The starting design is a 71-residue minibinder of three helices, set against a SPARK domain-containing protein from Heteroderinae.

Starting design: SKEEKKFLRLAFNALINFIGFIYFFFLDGDEEENERFEKHYKKLWRNPLFLSDEEFIEEAAKVLKEFAKFL

Target, possibly one domain of the full protein: MAILPENMATKNSSPVSQPPLPIVPLCLLKCKDNHMVQMESEWSSNFVFPLNGLLRSGASSEQMSERVKQLCRHNSELANCLQECPTSVENEIMQMGLEPWQGICLNIRDMQTQFGCWKTNIDAILLACSLESQKLRYDIESFTRNVSVKLVESICIDLSHLSNCFVGQYGRYCGRISQKLIGTLFESSRVTIVKMLRIKWNDEGHEES

Helix 1 lays F18, F21, F24, F25 and F26 against a largely hydrophobic target surface. Helix 2 meets the target around K32, M36 and F47, while helix 3 follows the target helix bearing I140 and F143. All structures and effects on binding described here are computed predictions, not measurements.

Each variant makes one substitution in the working design, the best so far, and is compared with it.

## Variant 1: G20->V

G20->V, in helix 1, ranks far better and becomes the working design. Glycine has no stable contact with the target, whereas valine rests against V48 in a target loop. Binder E4 also reaches target V149. The added side chain probably fills a hydrophobic gap, and replacing flexible glycine may also steady the helix.

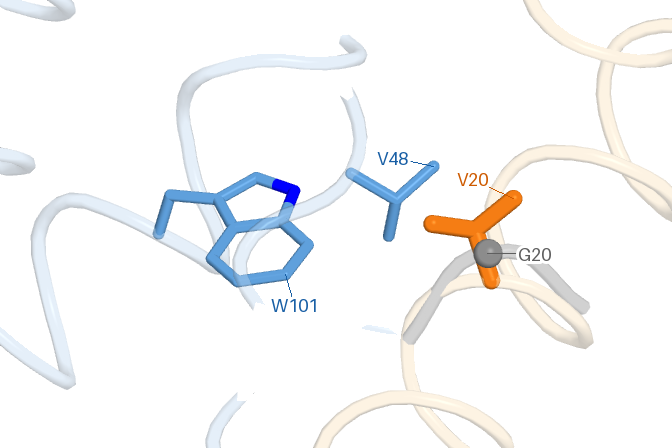
G20->V beside target V48 and W101, with the old residue gray, the new one orange and target residues blue. Dashes in these pictures mark polar contacts in a single prediction; the description keeps to bonds found in a majority of the models.

## Variant 2: L27->N

With L27->N, in the loop after helix 1, the design ranks worse, so leucine stays. Leucine only grazes target N52, while asparagine lies against target P50. Although some contacts form elsewhere, binder F25 loses target I104 and M111, and binder F26 loses target Y170. The cost may come from disturbing these aromatic neighbours.

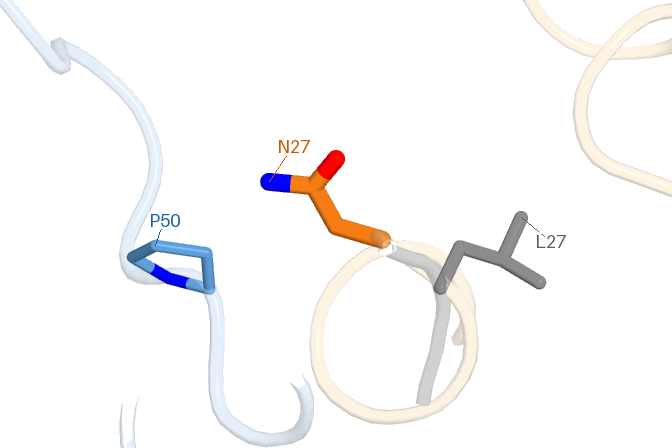
L27->N near target P50, with the old binder overlaid on the new pose.

## Variant 3: F18->Y

F18->Y leaves the ranking about the same and is not kept. Either ring at this helix 1 position sits among target L159, F186, S189 and I193, and tyrosine adds a hydrogen bond to target S163. That bond may only repay the cost of taking a hydroxyl out of water.

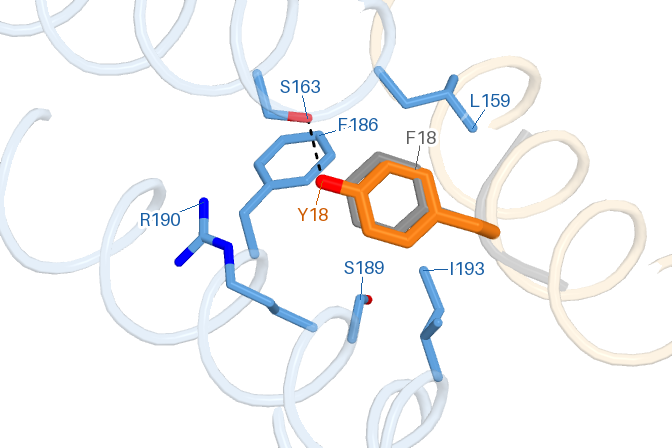
F18->Y among target L159, S163, F186, S189, R190 and I193.

## Variant 4: F50->I

F50->I, in the loop between helices 2 and 3, ranks about level and is set aside. Isoleucine gives up the ring's contact with target L29, but binder L49 takes it over, which may compensate.

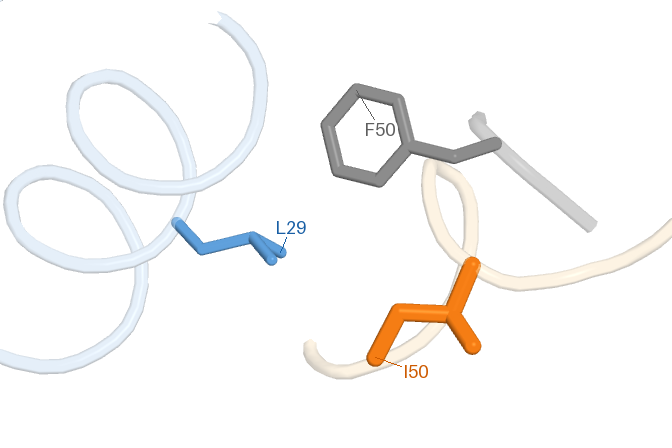
F50->I near target L29, with the old binder superimposed on the new pose.

## Variant 5: F67->D

The helix 3 substitution F67->D ranks far worse and is dropped. Phenylalanine covers target I140, while aspartate finds no lasting partner. The binder shifts, gaining contacts early in helix 1 but losing others, including the hydrogen bond from its W45 to the backbone of target K32. A short, charged side chain probably suits this nonpolar patch poorly, and may also unsettle the binder's fold.

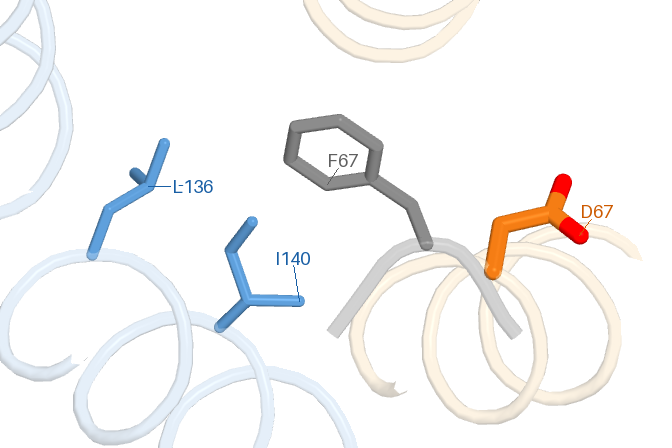
F67->D beside target L136 and I140.

## Variant 6: F50->M

F50->M makes no real difference to the ranking, and phenylalanine remains. Methionine touches target L21 instead of L29, and binder L49 again picks up target L29. Both substitutions at position 50 suggest a loop that can redistribute its contacts at little cost.

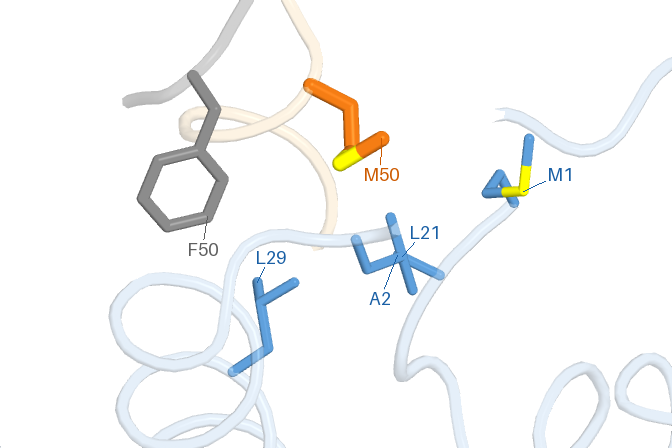
F50->M with target M1, A2, L21 and L29, the old binder laid over the new pose.

## Variant 7: F25->K

F25->K, late in helix 1, ranks worse and is not carried forward. Phenylalanine nestles among target L51, I104, M111, W118, I182 and L185. In a shifted pose, lysine lies along target P50, L51 and W101 and makes a backbone hydrogen bond with target N52, while binder F21 loses its packing against target P100 and W101. The hydrophobic pocket probably cannot accommodate a charge, and the new contacts appear to be a poor exchange.

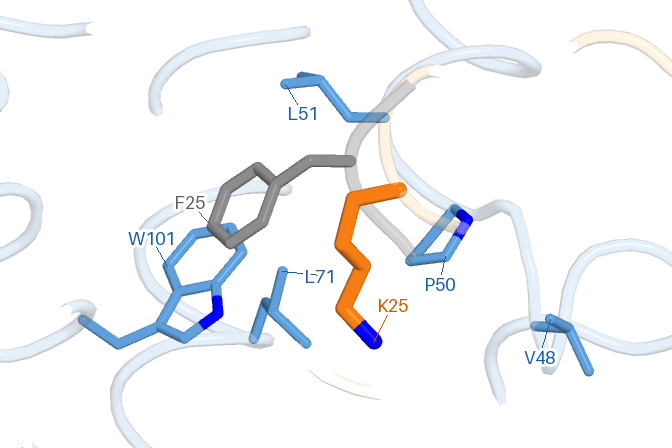
F25->K with target V48, P50, L51, L71 and W101, the old binder overlaid on the new pose.

## Variant 8: I22->L

The ranking holds about steady with I22->L, so isoleucine stays in helix 1. Leucine keeps the contact with target F186 and extends to target F166. Either aliphatic shape seems adequate here, and an extra contact need not improve a design.

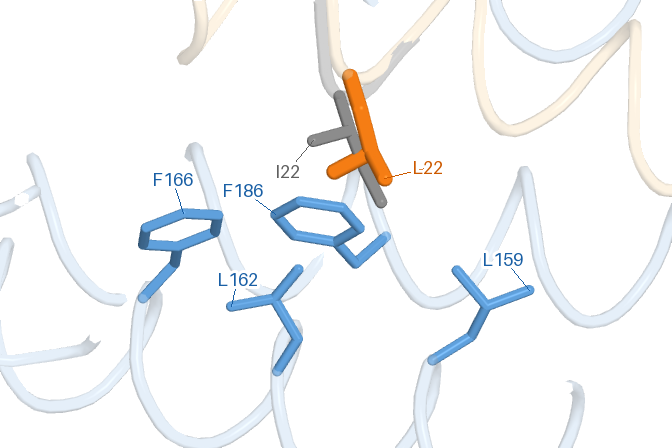
I22->L among target L159, L162, F166 and F186.

## Variant 9: L49->D

L49->D ranks about the same and is not adopted. Leucine in this binder loop touches target E90. Aspartate touches both target P25 and E90, bringing two negative charges close together. Water or loop movement may soften the expected repulsion.

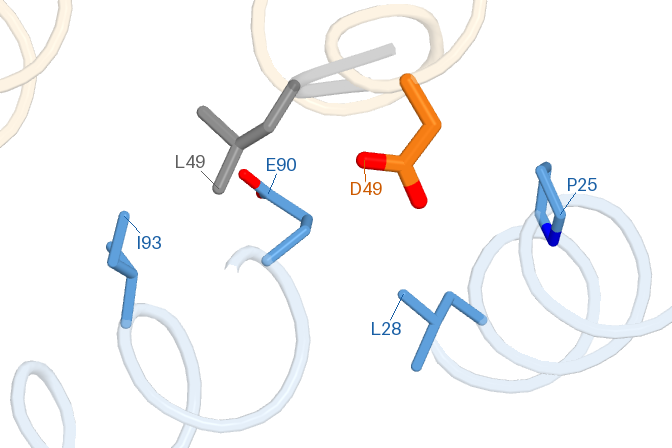
L49->D near target P25, L28, E90 and I93.

## Variant 10: F12->L

F12->L, in helix 1, ranks better and joins V20 in the working design. Phenylalanine contacts target F143 and V147, and leucine keeps only F143. As the pose adjusts, binder F21 gains target G97 while other contacts lapse, including binder A14 with target I193. The contacts alone do not explain the gain, though a smaller side chain may let the helix seat more comfortably.

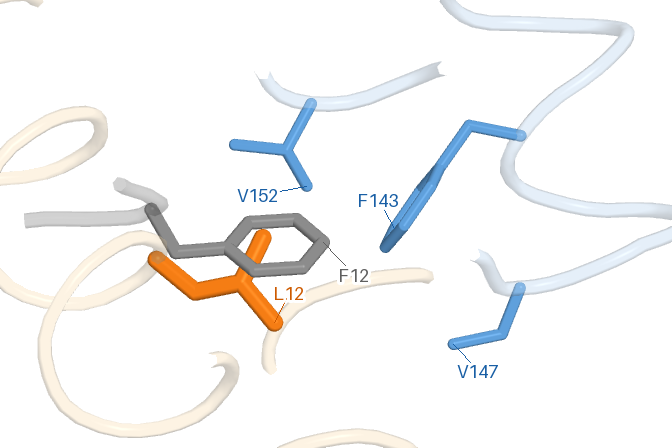
F12->L beside target F143, V147 and V152.

## Variant 11: F7->L

F7->L ranks on a par with the working design, which keeps phenylalanine. Near the start of helix 1, the ring touches target V149, L197, K200, W201 and E204, whereas leucine holds no consistent contact. The binder shifts, its L10, F18 and F21 gaining target L197, F186 and P100 respectively, which may offset the loss.

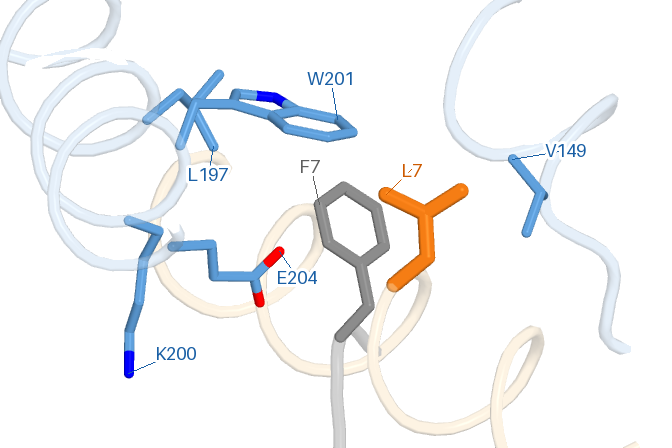
F7->L with target V149, L197, K200, W201 and E204.

## Variant 12: L15->I

With L15->I the design ranks better, and the substitution is carried forward alongside V20 and L12. From the middle of helix 1, leucine reaches only target I155, while isoleucine spans target I155, C156 and L159. The pose moves, bringing binder A14 onto target I193 and binder F18 onto target S163 and F186. Since the two side chains are equal in size, the gain probably comes from shape, with isoleucine branching closer to the backbone.

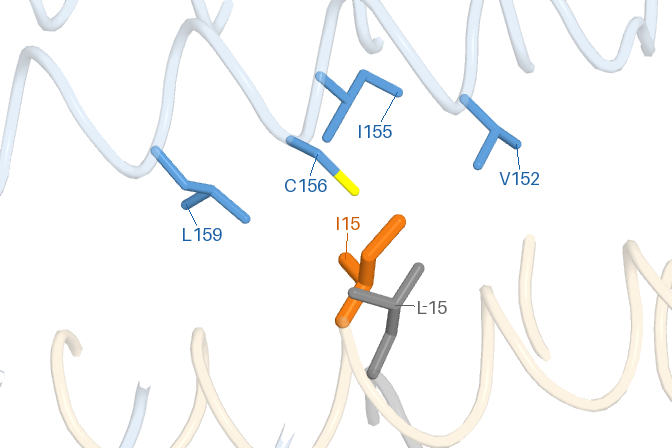
L15->I against target V152, I155, C156 and L159.

## Variant 13: P48->S

P48->S, in the loop after helix 2, ranks much the same and is left out. Proline only brushes target K32 and E90, while serine hydrogen-bonds to K32. However, binder R46 loses its salt bridge to target D33, so the polar gain and loss may cancel.

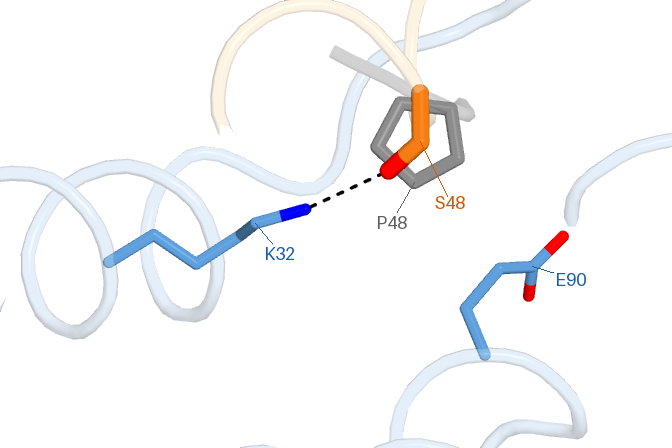
P48->S near target K32 and E90.

## Variant 14: F21->I

The ranking is essentially unchanged by F21->I, and phenylalanine is retained. Isoleucine preserves this helix 1 position's contacts with target P100, W101 and L185, but not those with target I104 and F186. A smaller hydrophobic side chain appears sufficient.

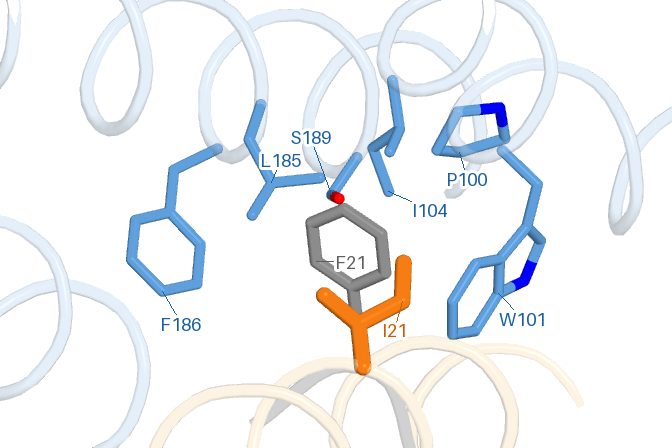
F21->I among target P100, W101, I104, L185, F186 and S189.

## Variant 15: E35->R

E35->R, a charge reversal in helix 2, ranks about level and is not kept. Neither side chain engages the target persistently, which is probably why the sign of the charge matters little.

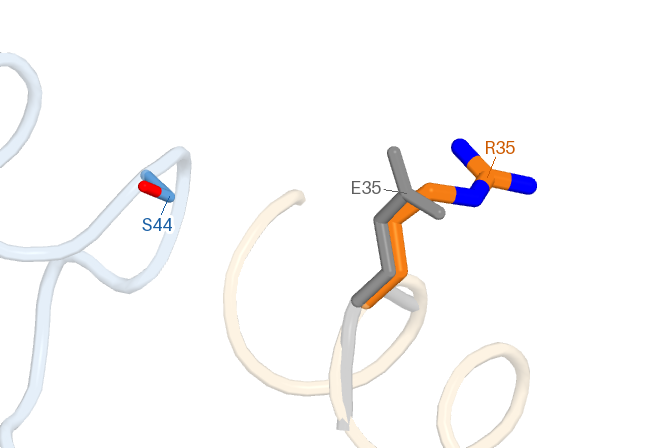
E35->R near target S44.

## Variant 16: F24->K

F24->K ranks about the same, leaving the working design as it is. Late in helix 1, phenylalanine contacts target V48, F49, L51, L71, W101 and I104, and its backbone hydrogen-bonds to that of target L51. Lysine keeps only target V48. Binder N13 gains a hydrogen bond to target E90 and contact with target I93, but the contacts do not fully explain why so much packing can be spared.

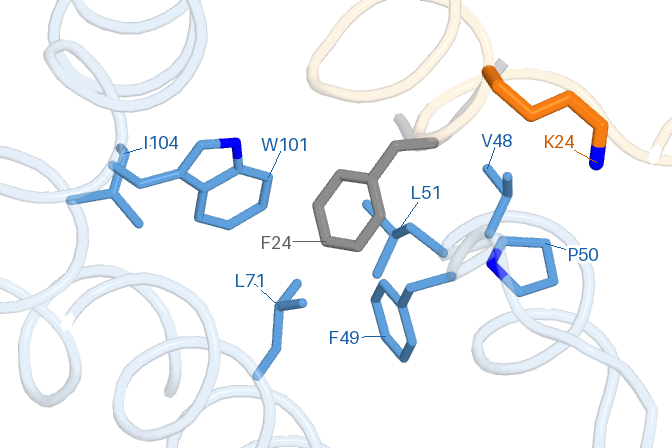
F24->K with target V48, F49, P50, L51, L71, W101 and I104.

## The final design and the target's preferences

The best design overall carries F12->L/L15->I/G20->V. It ranks far better than the start, and its interface is predicted with confidence.

Final design: SKEEKKFLRLALNAIINFIVFIYFFFLDGDEEENERFEKHYKKLWRNPLFLSDEEFIEEAAKVLKEFAKFL

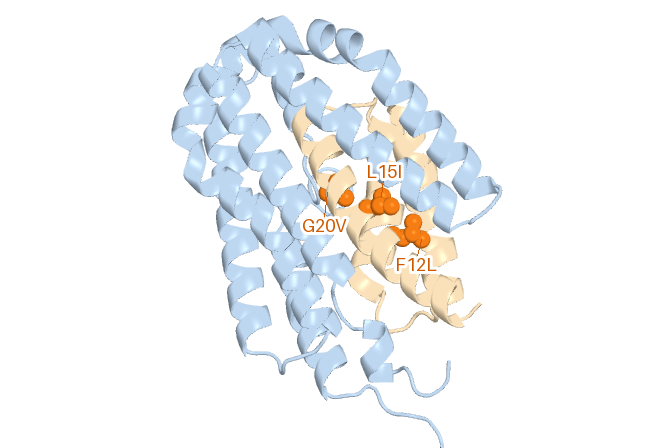
The final complex, with the target pale blue, the binder pale orange and side chains that differ from the start as orange spheres.

The predictions favor a hydrophobic helix 1 with well-fitted aliphatic side chains: valine at 20 against target V48 and W101, leucine at 12 against target F143, and isoleucine at 15 against target I155, C156 and L159. They also favor keeping binder F25 in the pocket around target M111 and W118, binder F67 on target I140, and leucine at binder position 27. The substitutions to avoid are lysine at 25, asparagine at 27 and especially aspartate at 67.

Binder positions 18, 21 and 22 form part of the modelled hydrophobic interface, but accept tyrosine, isoleucine and leucine respectively. Binder W45 makes broad contact from helix 2, though no variant tests it. Positions 7, 24, 35, 48, 49 and 50 tolerate the substitutions tried. Overall, the predictions favor nonpolar side chains of suitable shape over greater bulk or added hydrogen bonds.